# Designing a minibinder against a Gordonia bronchialis DUF3263 protein

The target is the DUF3263 domain-containing protein from Gordonia bronchialis.

Target sequence: MIHNCGVEHMDGLLAFAQRWSRFGGGDAEDIMVEFGLTEEAYFSRVLEVLKSSDLDAVTRETIEHVARRRLLACGSADGRTAS

Starting binder, the first template: QREVLRLPNGGPVVVDLPEERRALERLSASLARRASGEDRRRALAILRAARAARSGRSLVAANQAFRELVLRHRRRQQ

Backbone model:
């Protein structure tokens, strides 16, 4: 079996993020169904994948804003919960 | 305490283990409240597994069990 999910998963990840950005980013259960990730893992991955994406600046900033807001809401270490 | 999770369809993700545990706990508890019968019992078992998990590997296994359970539950609701 060939594991070719890295590239395709990244494209699907950003497509999902773009589709749901204006609706708050997607709910945690849908994210788990689609990607097998908790929302913290998903939004962290979105921020990483955005760095190398070819999306236009406005789209990138919109997705980034939503991802950071969602990470803040779940109490992740995005700068406010650092120990 | 950050840890690398190994995902079946994706590359590794670096996460905070306590936050991952809490996220799975919330998901499992939510499903348990909505489900009945075997689906509820399995959701509660996953909640217990999340609480007991001490490694990223344990949490990934519980995540996968939860994902399979949610997919099963959704099919039965159609």
């Amino acid at each position: 079996m060939i594991h070719n999910c890295g590239v395709e998963h990244m494209d699907g990840l950003l497509a999902f993020a773009q589709r749901w950005s204006r609706f708050g980013g997607g709910d945690a259960e849908d994210i788990m169904v689609e990607f097998g990730l908790t929302e913290e893992a998903y939004f962290s991955r979105v921020l990483e994948v955005l760095k190398s994406s070819d999306l236009d600046a406005v789209t990138r900033e919109t997705i980034e804003h939503v991802a950071r807001r969602r990470l803040l809401a779940c109490g992740s270490a995005d700068g406010r919960t650092a120990s | 305490q950050r840890e690398v999770l190994r995902l079946p369809n994706g590359g590794p993700v670096v996460v905070d283990l306590p936050e991952e545990r809490r996220a799975l706990e919330r998901l499992s508890a939510s499903l348990a409240r909505r489900a009945s019968g075997e689906d509820r019992r399995r959701a509660l078992a996953i909640l217990r597994a999340a609480r007991a998990a001490r490694s990223g590997r344990s949490l990934v296994a519980a995540n996968q069990a939860f994902r399979e359970l949610v997919l099963r539950h959704r099919r039965r609701q159609q």

None of these binders has been made or tested, and every structure and outcome is a computed prediction.

## Trial 1: R67P

Problem: Arg67, in the binder's third helix, lies against target Met32 and Val33 and hydrogen-bonds to their backbone. What does R67P do?

Solution: The design ranks far worse, and the template stays. No reliable binding arrangement is predicted. Proline cannot donate those hydrogen bonds, and it probably distorts the helix too.

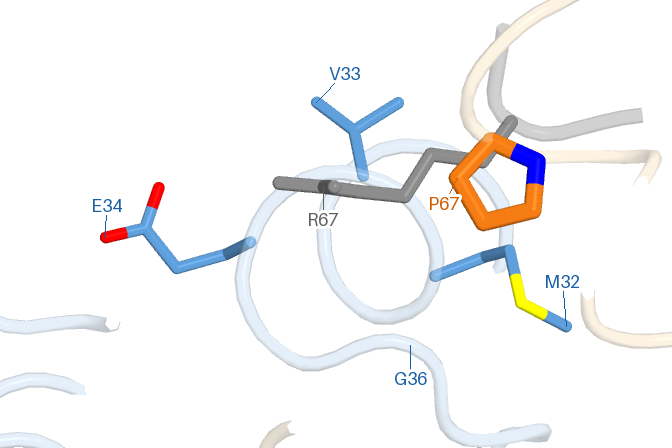
R67P beside target Met32, Val33, Glu34 and Gly36, with the old side chain gray, the new one orange and the target's residues blue. Throughout, dashed lines are the polar contacts of just the one model drawn; the discussion ignores those that don't recur across predictions.

## Trial 2: G11Q and V60S

Problem: Neither Gly11 in the binder's second strand nor Val60 in its third helix keeps a consistent contact with the target. How do G11Q and V60S fare together?

Solution: The pair ranks worse and is dropped. Binder Gln11 reaches target His9, and binder Pro8 meets target Phe35, while the new serine finds no lasting partner. These added contacts do not explain the decline.

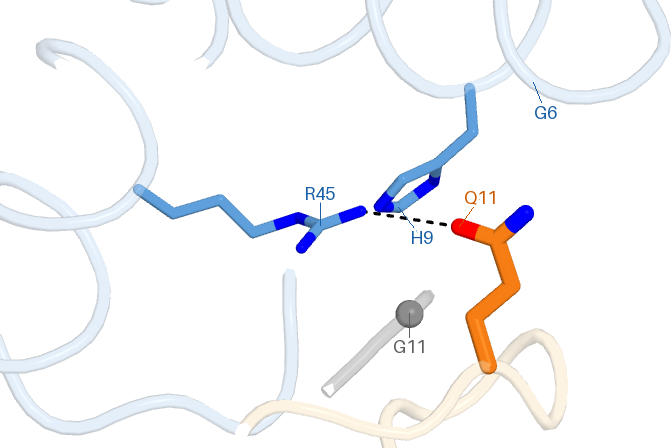
G11Q with target Gly6, His9 and Arg45.

## Trial 3: D16F

Problem: Asp16, in the binder's second strand, only grazes target Glu40. What follows from the aromatic replacement D16F?

Solution: This design ranks better and becomes the template. The new ring rests on target Ser76. Binder Glu19 now meets target Glu40, binder Asn63 hydrogen-bonds to the backbone of target Gly36, and binder Arg67 trades packing on target Val33 for Gly36. The gain may reflect the added packing, or the removal of a negative charge near an acidic target residue.

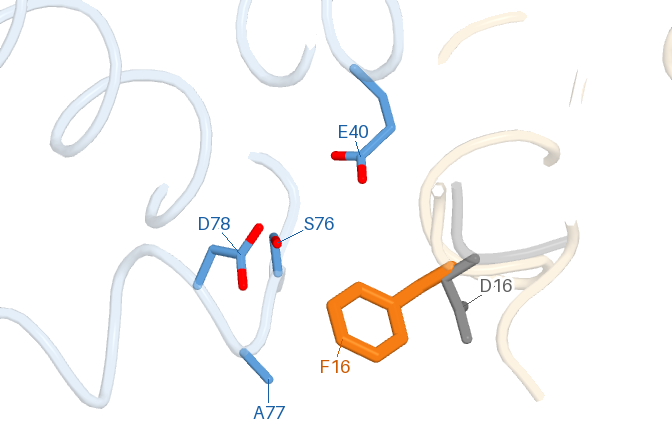
D16F with target Glu40, Ser76, Ala77 and Asp78.

## Trial 4: V13T and E20N

Problem: Binder Val13, in the second strand, touches target Ala41 and Arg45. Binder Glu20, in the first helix, sits against target Thr38 and hydrogen-bonds to it. What happens with V13T and E20N?

Solution: Together they rank far worse, so neither is kept. The binder docks differently, with its Thr13 only brushing target Gly36 and Leu37, and its Asn20 scarcely reaching target Thr38. The lost hydrogen bond is a plausible cause, though this trial cannot separate the changes.

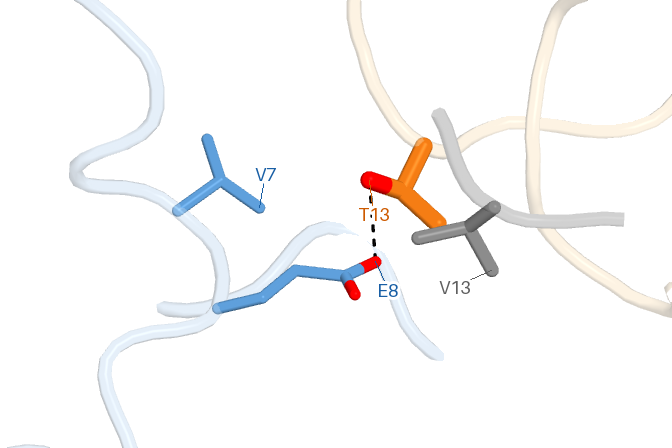
V13T with target Val7 and Glu8, the old binder overlaid on the new pose.

## Trial 5: V15L and E20R

Problem: In the binder's second strand, Val15 contacts target Glu40 and Ala41, while binder Glu20 bonds to target Thr38. How do the longer side chains of V15L and E20R compare?

Solution: They rank worse than the template, which stands. The binder shifts, leaving its Leu15 without a stable contact and its Arg20 skimming target Met32, Gly36 and Thr38. Binder Leu7 leaves target Leu37, and binder Asn63 loses its hydrogen bond. Either replacement may be too large for the original fit.

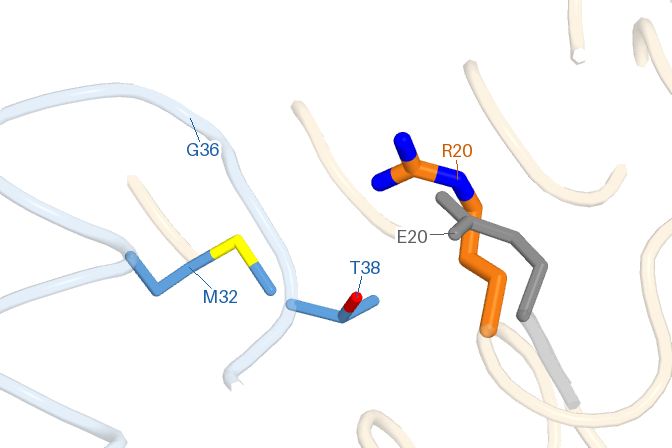
E20R with target Met32, Gly36 and Thr38, the old binder overlaid on the new pose.

## Trial 6: N63Q

Problem: From the third helix, binder Asn63 touches target Met32 and hydrogen-bonds to the backbone of target Gly36. N63Q lengthens the side chain by one carbon. Does that matter?

Solution: The variant ranks far worse and is set aside. Binder Gln63 still touches target Met32, but the hydrogen bond disappears, the pose moves, and binder Val15 comes off target Ala41. The amide probably needs asparagine's particular reach to meet the target backbone.

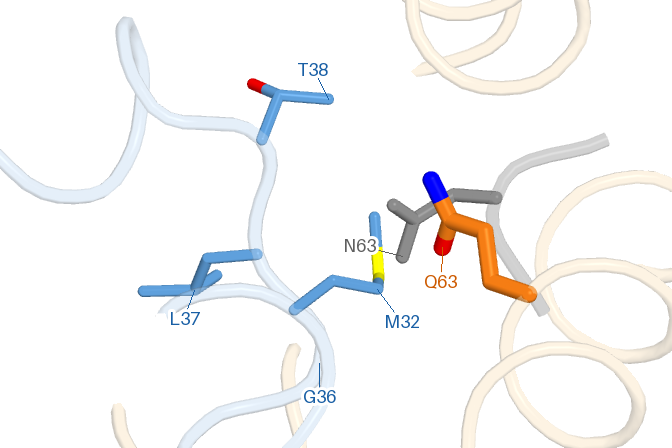
N63Q with target Met32, Gly36, Leu37 and Thr38.

## Trial 7: E20Q and L24F

Problem: Glu20 and Leu24, in the binder's first helix, both lie against target Thr38, with the glutamate supplying a hydrogen bond. What is the effect of E20Q with L24F?

Solution: The result ranks far worse, leaving the template in place. In a shifted pose, binder Phe24 meets target Met32, while binder Gln20 only grazes target Met32 and Thr38. Binder Asn63 and Arg67 lose their bonds to the backbone of target Gly36 and Met32, respectively. The bulky ring, the missing carboxylate or both could be responsible.

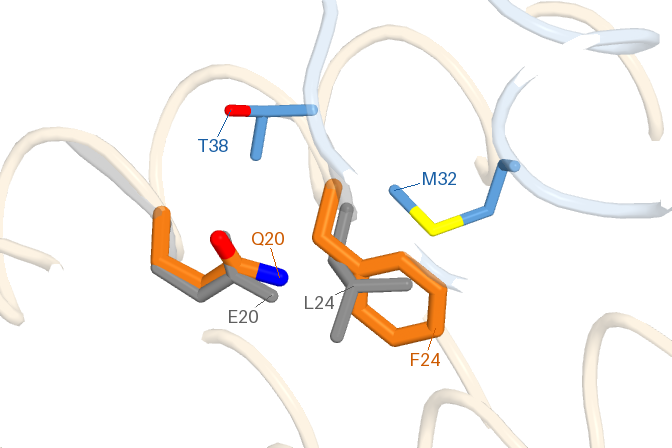
E20Q and L24F with target Met32 and Thr38, the old binder overlaid on the new pose.

## Trial 8: A23M and L27F

Problem: Along the first helix, binder Ala23 touches target Thr38, and binder Leu27 nestles against target Ala28, Glu29 and Met32. How does the design respond to A23M and L27F?

Solution: It ranks far worse, and both changes are discarded. The binder can no longer be placed with confidence. Both side chains grow where the partners already touch, so crowding at either position is a likely explanation.

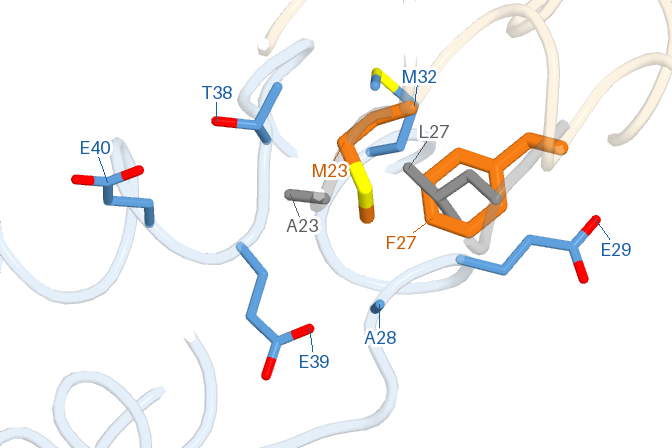
A23M and L27F with target Ala28, Glu29, Met32, Thr38, Glu39 and Glu40.

## Trial 9: R2F and L7F

Problem: In the binder's first strand, Arg2 has no regular target partner, and Leu7 contacts target Leu37 and Arg45. What do R2F and L7F bring?

Solution: The combination ranks better and is carried forward as the template. Binder Phe2 lightly brushes target Arg80, while binder Phe7 keeps the contact with target Leu37 but not Arg45. A ring may cover that hydrophobic leucine more fully, although this pair alone cannot show which change helps.

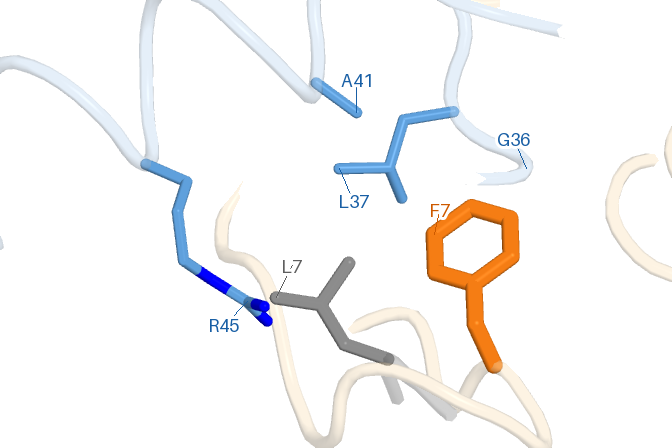
L7F with target Gly36, Leu37, Ala41 and Arg45.

## Trial 10: V13T

Problem: In this template, binder Val13 rests on target Ala41. What does V13T, which swaps a methyl group for a hydroxyl, do alone?

Solution: The two designs rank about the same, so valine stays. Binder Thr13 retains target Ala41 and adds packing and a hydrogen bond with target Arg45. Binder Phe7 also reaches that alanine. The new bond may merely repay the cost of taking a hydroxyl out of water.

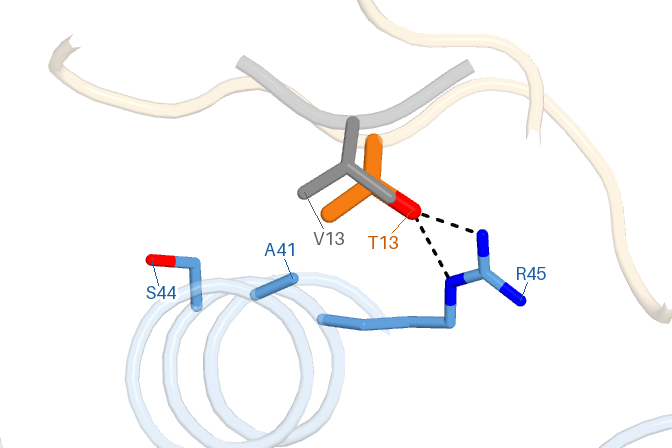
V13T with target Ala41, Ser44 and Arg45.

## Trial 11: F7L

Problem: Binder Phe7 lies against target Leu37. What happens when F7L restores the original leucine while binder Phe2 remains?

Solution: The reversal ranks far worse, and phenylalanine is retained. Binder Leu7 still touches target Leu37, so the identity of the partner does not explain the drop. The ring at position 7 matters in this template, perhaps through its broader, more rigid surface.

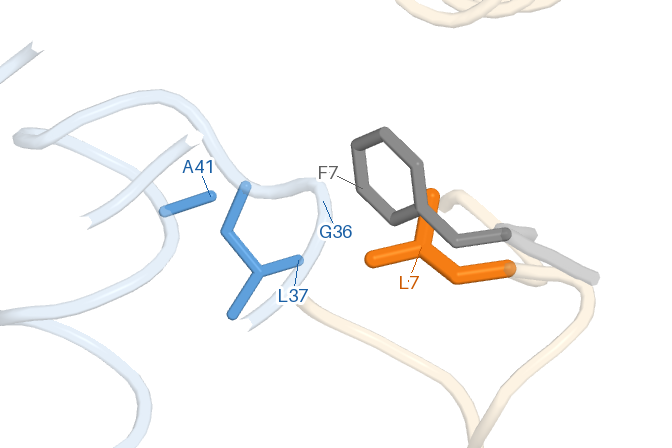
F7L with target Gly36, Leu37 and Ala41.

## Trial 12: N63S

Problem: Binder Asn63 contacts target Met32 and bonds to the backbone of target Gly36. How does the shorter polar side chain of N63S fare?

Solution: Serine ranks worse and is not adopted. It makes only glancing contact with target Met32 and Thr38, the hydrogen bond is gone, and binder Arg67 no longer leans on target Gly36. With both glutamine and serine losing the bond, the site appears to select for geometry as well as polarity.

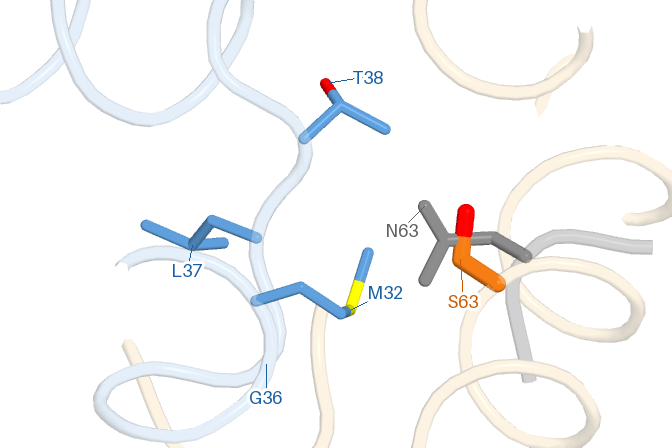
N63S with target Met32, Gly36, Leu37 and Thr38.

## Trial 13: N63Q and R67S

Problem: Binder Asn63 bonds to the target backbone at Gly36, and binder Arg67 does so at Met32 and Val33. Both also press against target Met32. What comes of combining N63Q and R67S?

Solution: This variant ranks far worse, so the template holds. Binder Gln63 touches target Met32 but makes no hydrogen bond. Binder Ser67 bonds to the backbone of target Met32 but only rests against Val33. The pose slips, and the binder's second strand loses contacts with target Ala41 and Arg45. This suggests that the original pair helps position the whole binder.

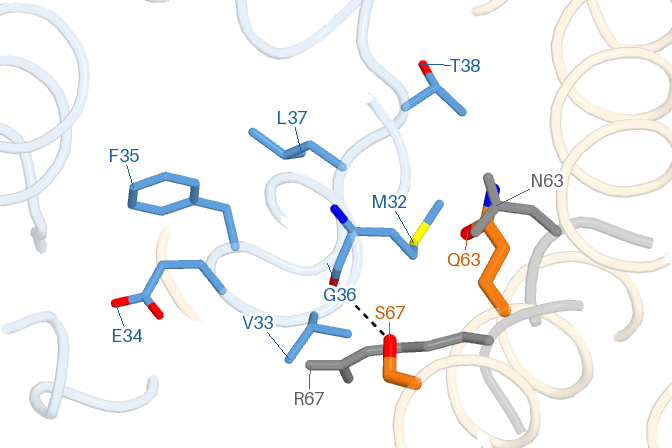
N63Q and R67S with the target stretch from Met32 to Thr38.

## Trial 14: E20N

Problem: Binder Glu20 touches and hydrogen-bonds to target Thr38. What does E20N, a shorter and neutral replacement, do by itself?

Solution: On its own it ranks far worse, and glutamate stays. No dependable pose emerges. Glutamate's length and charged oxygens probably suit it to accepting a hydrogen bond from the threonine, consistent with the paired trials that place arginine or glutamine here.

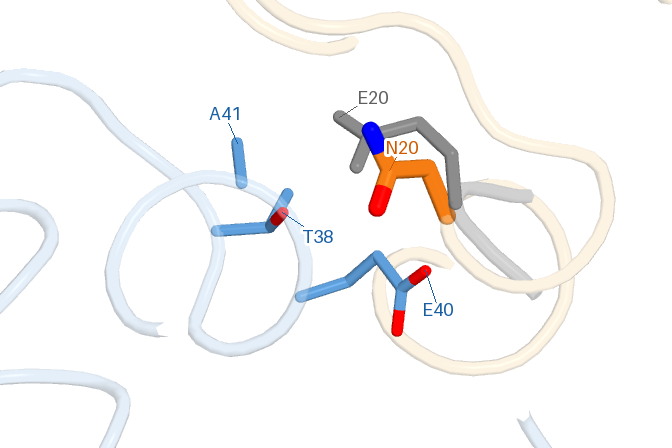
E20N with target Thr38, Glu40 and Ala41, the variant overlaid on the earlier design's pose.

## Trial 15: V13T and E20N

Problem: Binder Val13 sits on target Ala41, and binder Glu20 bonds to target Thr38. How do V13T and E20N fare now that the template carries Phe2 and Phe7?

Solution: Again the pair ranks far worse and is dropped. The binder's placement is too uncertain for contacts to be read. Since V13T alone makes little difference and E20N alone ranks far worse, losing the glutamate is the likely cause.

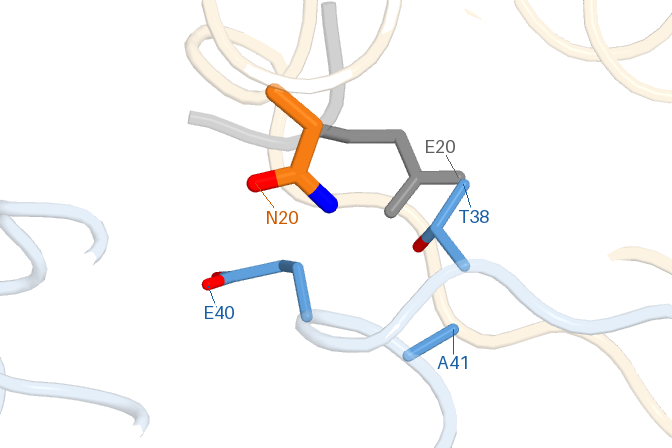
E20N with target Thr38, Glu40 and Ala41, this variant overlaid on the earlier design's pose.

## Trial 16: P12Q

Problem: Pro12, in the binder's second strand, hydrogen-bonds through its backbone to target Arg45. What does P12Q do?

Solution: The change ranks worse, and proline is kept. Binder Gln12 hardly reaches target Arg45. The binder moves, its first strand meeting target Ile2 and Cys5 while its Asn63 and Arg67 lose hold of target Gly36. Proline's rigidity may keep the binder backbone oriented toward the target's arginine.

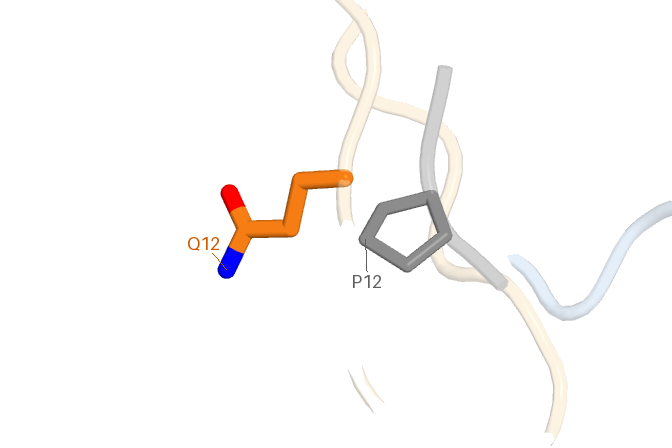
P12Q, with the old binder overlaid on the new pose.

## The best design

The final template carries R2F, L7F and D16F. It ranks far better than the starting binder, and its interface is predicted with confidence.

Final sequence: QFEVLRFPNGGPVVVFLPEERRALERLSASLARRASGEDRRRALAILRAARAARSGRSLVAANQAFRELVLRHRRRQQ

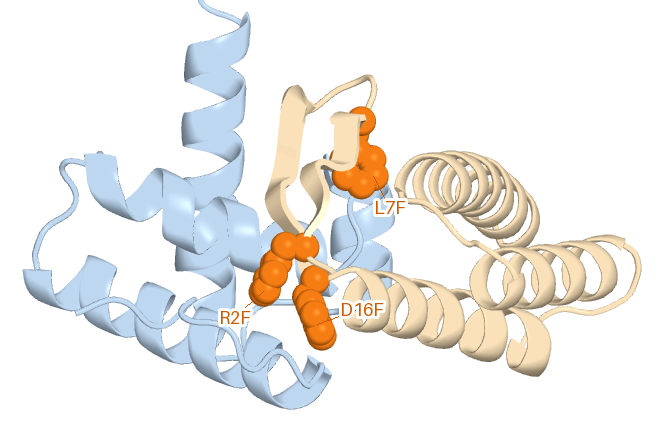
The whole final complex, with the target pale blue, the binder pale orange and the side chains that differ from the start as orange spheres.

## What this target wants from a binder

The predictions favor precisely placed polar groups facing the target from Met32 to Thr38. On the binder, these are Glu20 for target Thr38, Asn63 for the backbone of target Gly36, and Arg67 for the backbone of target Met32 and Val33.

On the binder's strands, they favor Phe7 against target Leu37, phenylalanine over aspartate at position 16, and Pro12 beside target Arg45. Compact binder Val13 and Val15 cover target Ala41, with threonine tolerated at 13. The separate value of binder Phe2 is unknown.

Binder Leu27, Phe66, Val70 and Leu71 supply hydrophobic packing around target Met32 and Val33. Binder Arg26, Arg34 and Arg74 form modelled salt bridges with the target's acidic Glu39, Glu29 and Asp30. None of these binder positions is changed alone, so their importance is inferred from contacts.

The predictions disfavor replacing Glu20, lengthening or shortening Asn63, putting proline at 67, and enlarging Ala23 and Leu27 together. They also disfavor variants that gain contacts elsewhere while giving up the central hydrogen bonds.